Scientist: The starting design is a 69-residue minibinder against a ricin-type beta-trefoil lectin domain protein from Micromonospora.

Target sequence: MTGRASGRCLDVANPDSPDPVRLRIWDCGASRTRNQSWTFAPDGSIRLLDRCMDVLAASSDDGAAIQLTTCNTTPAQRFTFNADQQLVNASSGKCLDVVATGTSNGALVEQSTCDTSVPSQRWSRS

Starting binder: SLLSKAKNAHKLYLEFLRKVAAGEYKADDEEGKQYRAAYEYYKKQLEGEPGYEKLAKYDKELAEAIAKQ

Predicted complex (target, then binder):
Amino acid sequence: MTGRASGRCLDVANPDSPDPVRLRIWDCGASRTRNQSWTFAPDGSIRLLDRCMDVLAASSDDGAAIQLTTCNTTPAQRFTFNADQQLVNASSGKCLDVVATGTSNGALVEQSTCDTSVPSQRWSRS
Amino acid sequence: SLLSKAKNAHKLYLEFLRKVAAGEYKADDEEGKQYRAAYEYYKKQLEGEPGYEKLAKYDKELAEAIAKQ
Repeated sequence: MTGRASGRCLDVANPDSPDPVRLRIWDCGASRTRNQSWTFAPDGSIRLLDRCMDVLAASSDDGAAIQLTTCNTTPAQRFTFNADQQLVNASSGKCLDVVATGTSNGALVEQSTCDTSVPSQRWSRS
Repeated sequence: SLLSKAKNAHKLYLEFLRKVAAGEYKADDEEGKQYRAAYEYYKKQLEGEPGYEKLAKYDKELAEAIAKQ
């Protein structure tokens, strides 16, 4: 999964860290399969190595962390692409975004009010 | 909102510092640099805006957490 503003991939620095693990953007790489190979499941969950993308504490706030944690089948772990290439969380109605509209390696991923004028909210399915 | 982003950035940086104190992360960890940068960015964006004073309490807590690491 690639951010359209940065050209960088949705990434986990250490996929073996215990729950939860904060999501970031990082250069796409064939050697980073365990860090960047997201699976889009039919239930709307987005998974990496049997863990799920999640909104911390099921928050509806702008700036809430997007993380990898144990799958729990809640709407906080359900995401859907919209027509504007934004990834929308079912619990909050907010979009996956990059902190401070960042494009650099290591920039953190958060949720934010959906805004089609914000290029860091646009993602390509890998 | 910008205030919500600043509050969340502040909370997340404090939580990271707690993990450093617990020995789960090193103080100079690359992730910690990102939490600090996010906090400073949103705090600066709020400068001169209504509600900026609401972050003063969090700034104090953060300064204390940094001093104790």

How does it sit?

Colleague: The binder's Ser1 and, on helix 1, Ser4, Lys5, Asn8 and Leu12 follow the target's loop from Asp62 to Ala65, with Lys5 also reaching Glu110 and Ser112. On helix 2, Gln34, Tyr35, Tyr41 and Tyr42 cover the target's Val99, Ala100, Gly106 and Leu108. All structures and binding changes here are computed, not measured.

Scientist: The first step is p.Ser4Asn/p.Tyr42Ile. Ser4 hydrogen-bonds to the target's Asp62 backbone; Tyr42 rests on Val99 and bonds to Ala100 and Glu110.

Colleague: Computed binding goes down sharply, with no reliable placement. Isoleucine cannot make tyrosine's side-chain hydrogen bonds, though either mutation could be responsible.

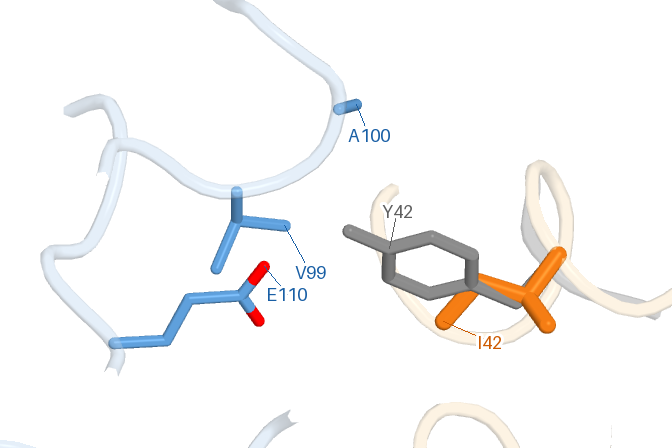
The p.Tyr42Ile variant is overlaid on the earlier pose near Val99, Ala100 and Glu110, with old side chains gray, new ones orange and target residues blue. These views use one predicted model apiece and draw its polar contacts as dashes; the text follows the consensus of the predictions, so the two can differ.

Scientist: And p.Ser1Gly/p.Asn8Asp/p.Leu12Met/p.Tyr42His? Besides Tyr42, this changes Ser1 and Asn8, both bonded to target Asp62, and Leu12, against Ala65.

Colleague: Computed binding goes down, and the pose is uncertain. Aspartate beside an acidic target loop is one suspect.

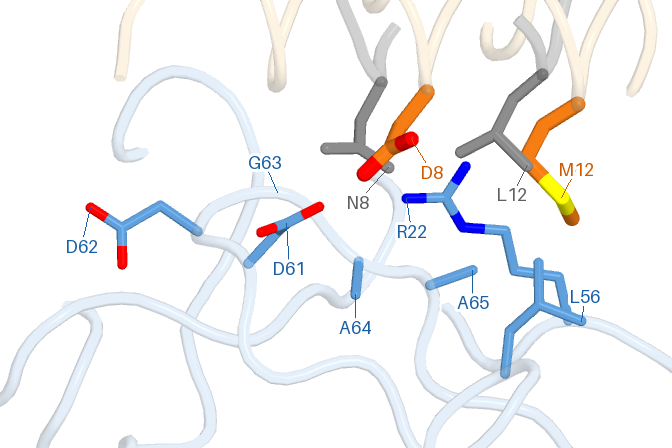
Mutations p.Asn8Asp/p.Leu12Met appear with target Asp62, Gly63 and Ala65.

Scientist: What about p.Glu31Asp/p.Gln34Lys? Glu31 grazes target Arg22, while Gln34 lies against Gly106 and Leu108.

Colleague: A large drop in computed binding, without a dependable pose. That uncharged patch may accommodate lysine poorly.

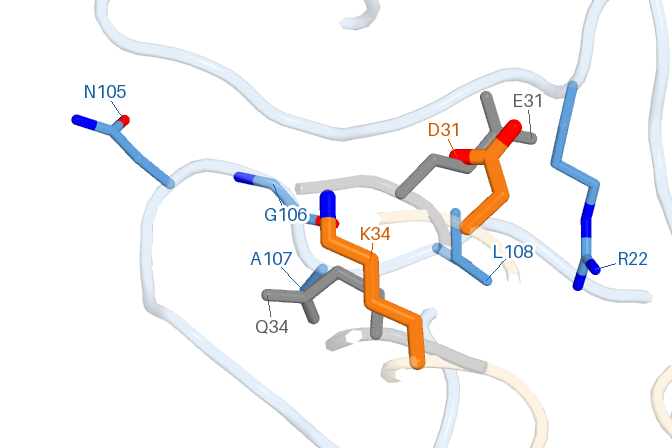
Mutations p.Glu31Asp/p.Gln34Lys appear with target Arg22, Gly106 and Leu108.

Scientist: Take p.Lys5Asn/p.Tyr35Gln. Lys5 forms a salt bridge with target Glu110 and touches Asp62 and Ser112; Tyr35 covers Leu108.

Colleague: Down goes computed binding, and the binder sits differently. Asn5 bonds to the target's Thr70 backbone and Asn72, while Gln35 finds no lasting partner. Losing the old contacts probably loosens the original arrangement.

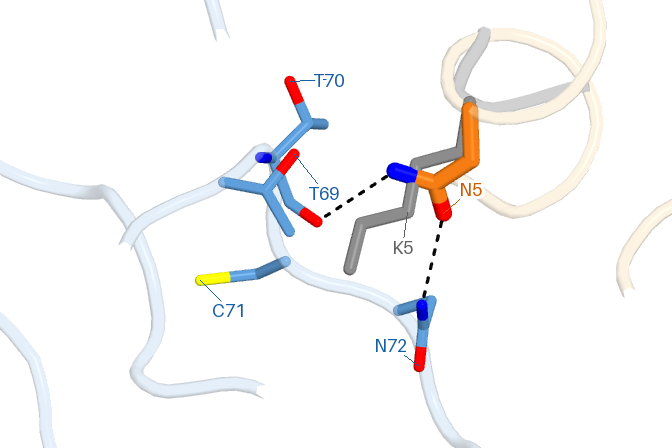
Mutation p.Lys5Asn appears near target Thr70 and Asn72, with the old binder overlaid on the new pose.

Scientist: Next is p.Ala21Glu/p.Ala38Ile. Ala21 has no regular partner, and Ala38 brushes target Val99.

Colleague: Computed binding falls steeply, and no trustworthy pose emerges. Branched isoleucine may crowd the space between helix 2 and the target.

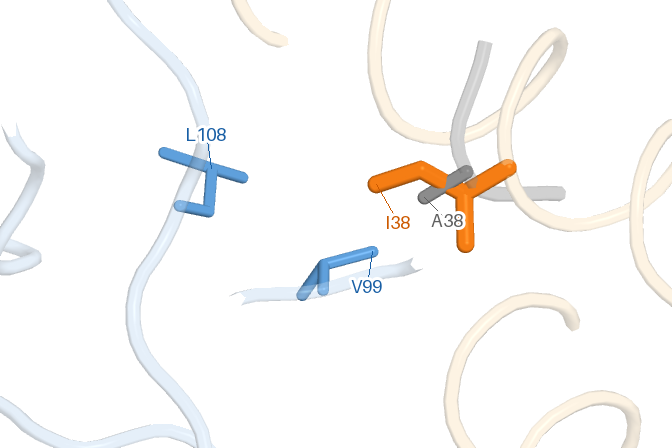
Mutation p.Ala38Ile appears with target Val99 and Leu108.

Scientist: How about p.Leu12Tyr/p.Lys68Ala? Leu12 meets target Ala65; Lys68 is clear of the interface.

Colleague: Computed binding goes up, making this the running best. Tyr12 spreads across target Leu56, Ala64 and Ala65 and hydrogen-bonds to the Ala65 backbone. Ala68 stays clear, so the broader ring and its hydroxyl are the likelier cause.

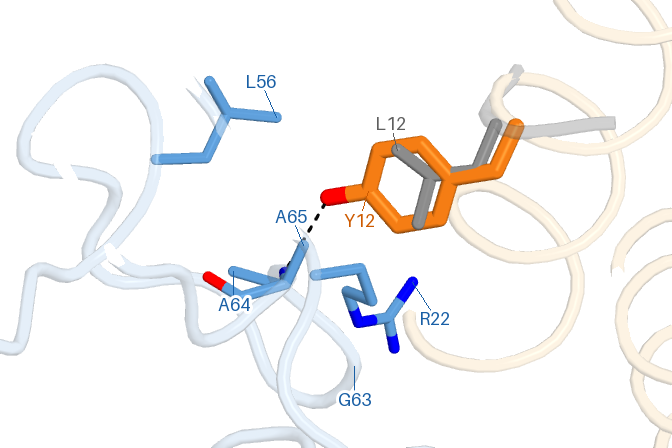
Mutation p.Leu12Tyr appears with target Leu56, Ala64 and Ala65.

Scientist: On that design, p.Asn8Asp/p.Gln34Asp/p.Ala38His/p.Tyr42Leu? These positions face target Asp62, Leu108, Val99 and Glu110, respectively.

Colleague: Computed binding goes far down, leaving the placement unresolved. Added acids, extra bulk and a lost hydroxyl could all contribute.

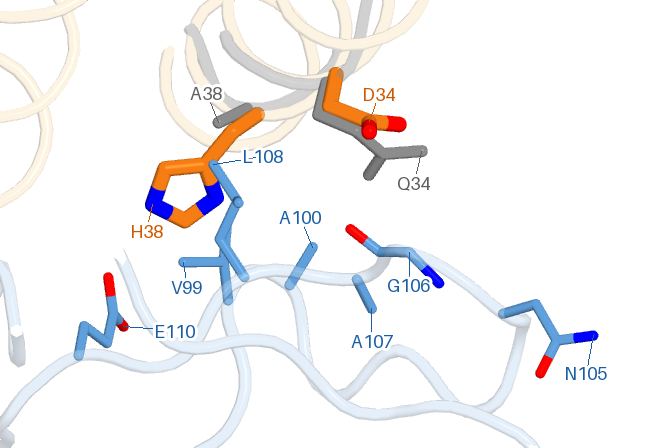
The variant carrying p.Gln34Asp/p.Ala38His is overlaid on the earlier pose near target Val99, Gly106 and Leu108.

Scientist: Then p.Ser4Lys/p.Lys7Arg? Ser4 bonds to the target's Asp62 backbone, and Lys7 pairs with Asp61.

Colleague: That takes computed binding down. Lys4 now forms the salt bridge with Asp61, which Arg7 only skims. The charge pair merely changes hands while serine's bond disappears, plausibly a net loss.

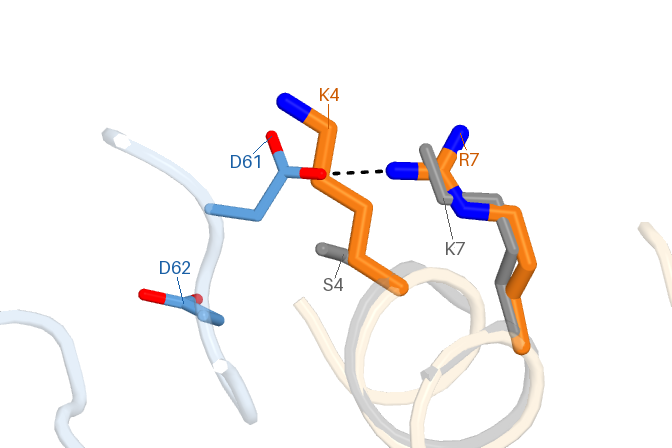
Mutations p.Ser4Lys/p.Lys7Arg appear with target Asp61 and Asp62.

Scientist: What of p.Gln45Lys/p.Lys54Leu? Neither old residue consistently touches the target.

Colleague: Computed binding goes up, and both join the running best. Neither new residue engages the target, so contacts don't explain it.

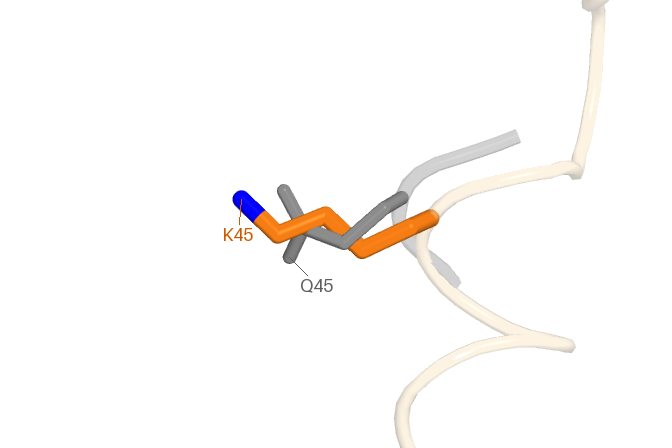
Mutation p.Gln45Lys appears with no target residue close enough to draw.

Scientist: And p.Ser1Asp/p.Lys60Glu? Ser1 bonds through its backbone to target Asp62; Lys60 has no target partner.

Colleague: Computed binding is essentially unchanged, and the running best stays. Asp1 keeps that bond, which presumably needs no particular side chain, and Glu60 remains uninvolved.

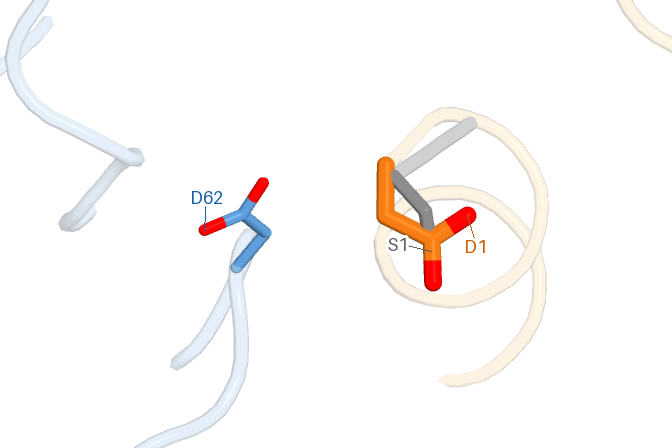
Mutation p.Ser1Asp appears with target Asp62.

Scientist: Consider p.Gln34Phe/p.Tyr41Lys. Gln34 meets target Gly106 and Leu108, and Tyr41 leans on Ala100.

Colleague: Computed binding drops heavily, with no convincing pose. A rigid ring may fit poorly at 34, or lysine may replace Tyr41's flat surface inadequately.

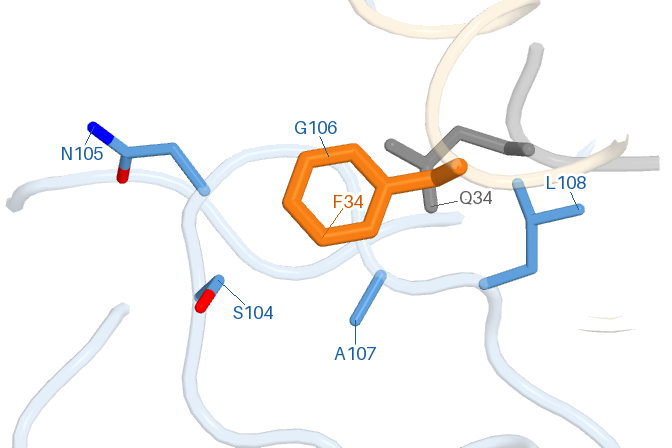
Mutation p.Gln34Phe appears with target Gly106, Ala107 and Leu108.

Scientist: Now p.Lys5Tyr/p.Glu47Lys/p.Glu49Lys/p.Leu55Val. Only Lys5 engages the target, at Asp62, Glu110 and Ser112.

Colleague: Up goes computed binding, and all four enter the running best. Tyr5 gives up the salt bridge but lies against target Asp62, Gly63 and Glu110, still bonding to Ser112. The other three stay off the target. Elsewhere, binder Asp28 pairs with target Arg24, Glu30 meets Trp26 and Glu31 meets Ala13, while Tyr42 loses its Ala100 bond. The wider footprint may explain the gain, though no mutation is isolated.

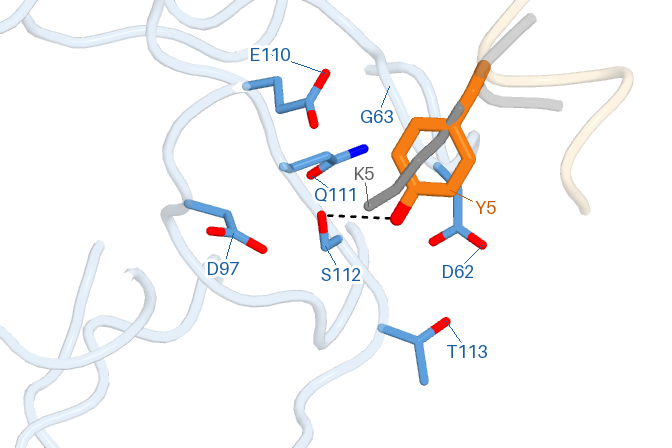
Mutation p.Lys5Tyr appears with target Asp62, Gly63, Glu110 and Ser112.

Scientist: From there, p.Tyr12His/p.Tyr25Leu/p.Glu31Pro/p.Tyr42Met? The old residues touch the target's Ala65 patch, Ser17, Ala13 and Val99 with Glu110, respectively.

Colleague: Computed binding goes down a long way, and the pose is undetermined. Three tyrosines vanish together, and proline may disturb helix 2.

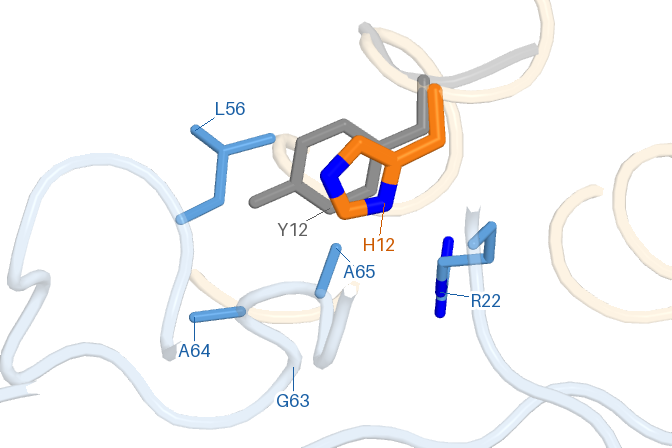
The p.Tyr12His variant is overlaid on the earlier pose near target Leu56, Ala64 and Ala65.

Scientist: What about p.Ser4Arg/p.Tyr5His? Ser4 bonds to target Asp62; Tyr5 spans Asp62, Gly63, Glu110 and Ser112.

Colleague: There is a steep fall in computed binding. Arg4 pairs with target Asp61, and His5 bonds to Gly63, Glu110 and Ser112. However, binder Asp28, Glu30 and Glu31 lose their partners, suggesting that local bonds don't compensate for a narrower footprint.

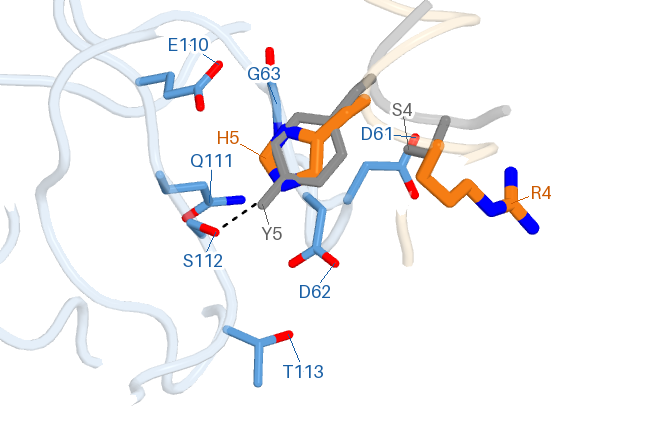
Mutations p.Ser4Arg/p.Tyr5His appear with target Asp61, Gly63, Glu110 and Ser112.

Scientist: And p.Asn8Tyr/p.Glu24Ala/p.Tyr25Gln/p.Gln34Ser? Asn8 meets target Asp62 and Gly63, Glu24 grazes Pro18, Tyr25 touches Ser17, and Gln34 covers Gly106 through Leu108.

Colleague: Computed binding goes down substantially. Tyr8 reaches target Leu56 and bonds to Ser59 and Asp61, and Ser34 bonds to the Gly106 backbone, but Ala24 and Gln25 disengage. Binder Tyr12 loses its Ala65 bond and Asp28 its salt bridge. Perhaps the new ring displaces neighboring Tyr12.

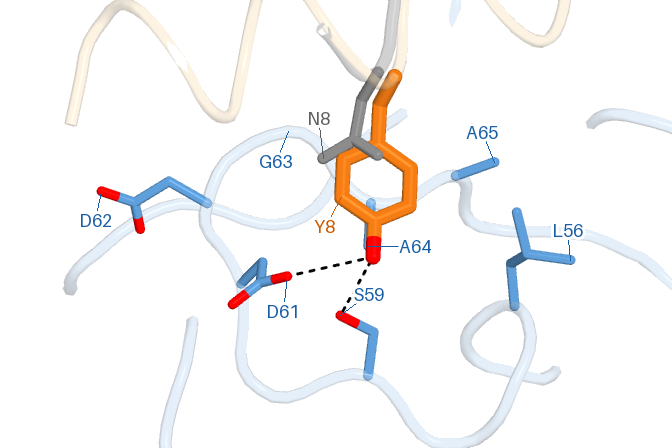
Mutation p.Asn8Tyr appears with target Leu56, Ser59 and Asp61.

Scientist: Take p.Tyr5Leu/p.Lys26Tyr/p.Asp28Ala/p.Glu30Gln. Tyr5 bonds to target Ser112, Asp28 pairs with Arg24, Glu30 touches Trp26, and Lys26 is free.

Colleague: Computed binding plunges, with no credible placement. Leucine and alanine cannot supply those polar links, which may matter.

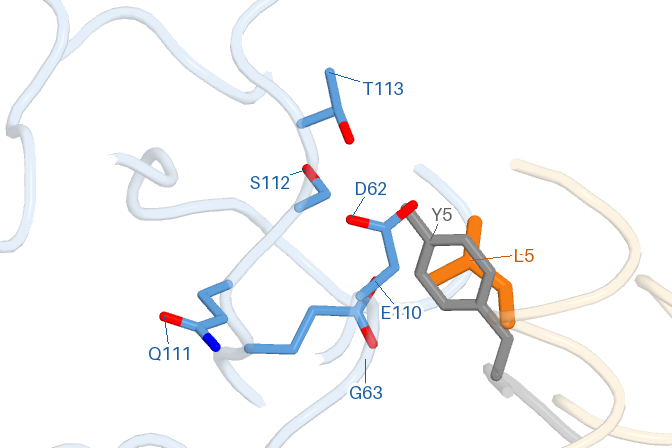
Mutation p.Tyr5Leu appears with target Asp62, Glu110 and Ser112.

Scientist: How about p.Gln34Glu/p.Tyr42Met? Gln34 lies along target Gly106 through Leu108; Tyr42 meets Val99 and bonds to Glu110.

Colleague: Computed binding goes markedly down, and the pose is unreliable. Glutamate keeps glutamine's shape but adds charge, while methionine lacks the ring and hydroxyl; either could hurt.

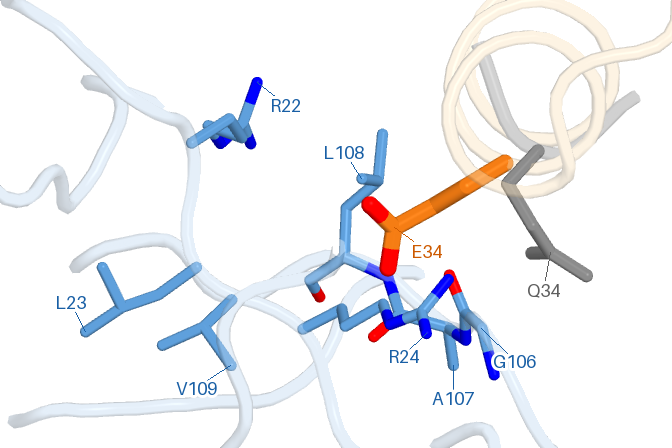
The p.Gln34Glu variant is overlaid on the earlier pose near target Gly106, Ala107 and Leu108.

Scientist: And p.Tyr12Phe/p.Asp28Leu? Tyr12 bonds to the target's Ala65 backbone, and Asp28 pairs with Arg24.

Colleague: The drop in computed binding is large. Phe12 still covers target Leu56, Ala64 and Ala65 but loses the bond, and Leu28 only brushes Ala13. Binder Glu31, Gln34 and Tyr42 also shed contacts. The hydroxyl, the salt bridge or both probably steady the interface.

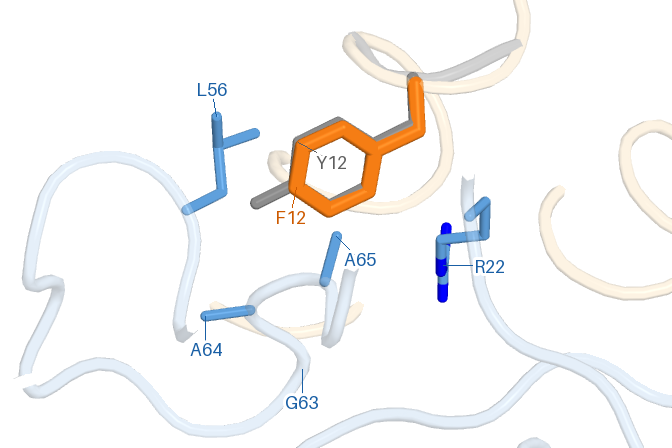
Mutation p.Tyr12Phe appears with target Leu56, Ala64 and Ala65.

Scientist: Which design is best overall?

Colleague: The one carrying p.Lys5Tyr/p.Leu12Tyr/p.Gln45Lys/p.Glu47Lys/p.Glu49Lys/p.Lys54Leu/p.Leu55Val/p.Lys68Ala. Its computed binding is far above the start's, with a confidently predicted interface.

Final binder: SLLSYAKNAHKYYLEFLRKVAAGEYKADDEEGKQYRAAYEYYKKKLKGKPGYELVAKYDKELAEAIAAQ

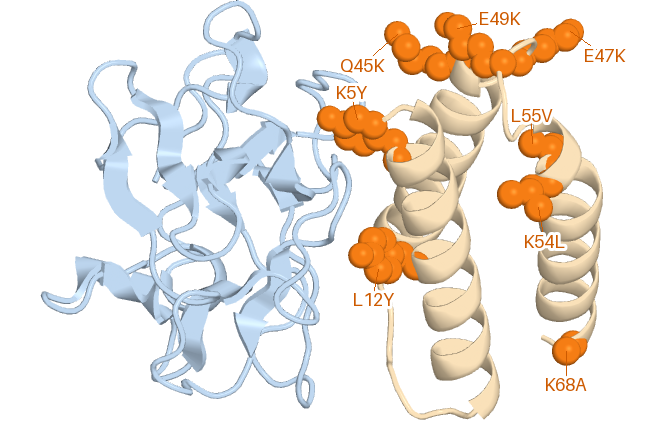
The final complex shows the target in pale blue, the binder in pale orange and changed side chains as orange spheres.

Scientist: So what does this target want?

Colleague: The predictions favor tyrosines that combine surface coverage with a hydrogen bond: binder Tyr5 to target Ser112, Tyr12 to the Ala65 backbone and Tyr42 to Glu110. They favor small, neutral, polar Ser4 and Asn8 along the Asp62 backbone, and acidic Asp28 opposite Arg24. On helix 2, they favor keeping uncharged Gln34, small Ala38, and aromatic Tyr35 and Tyr41 over the target's Leu108, Val99 and Ala100.

They disfavor long basic residues at 4, aspartate or tyrosine at 8, charge at 34, bulk at 38 and replacing the interface tyrosines. Mutations always come in groups here, so each single-position preference remains an inference.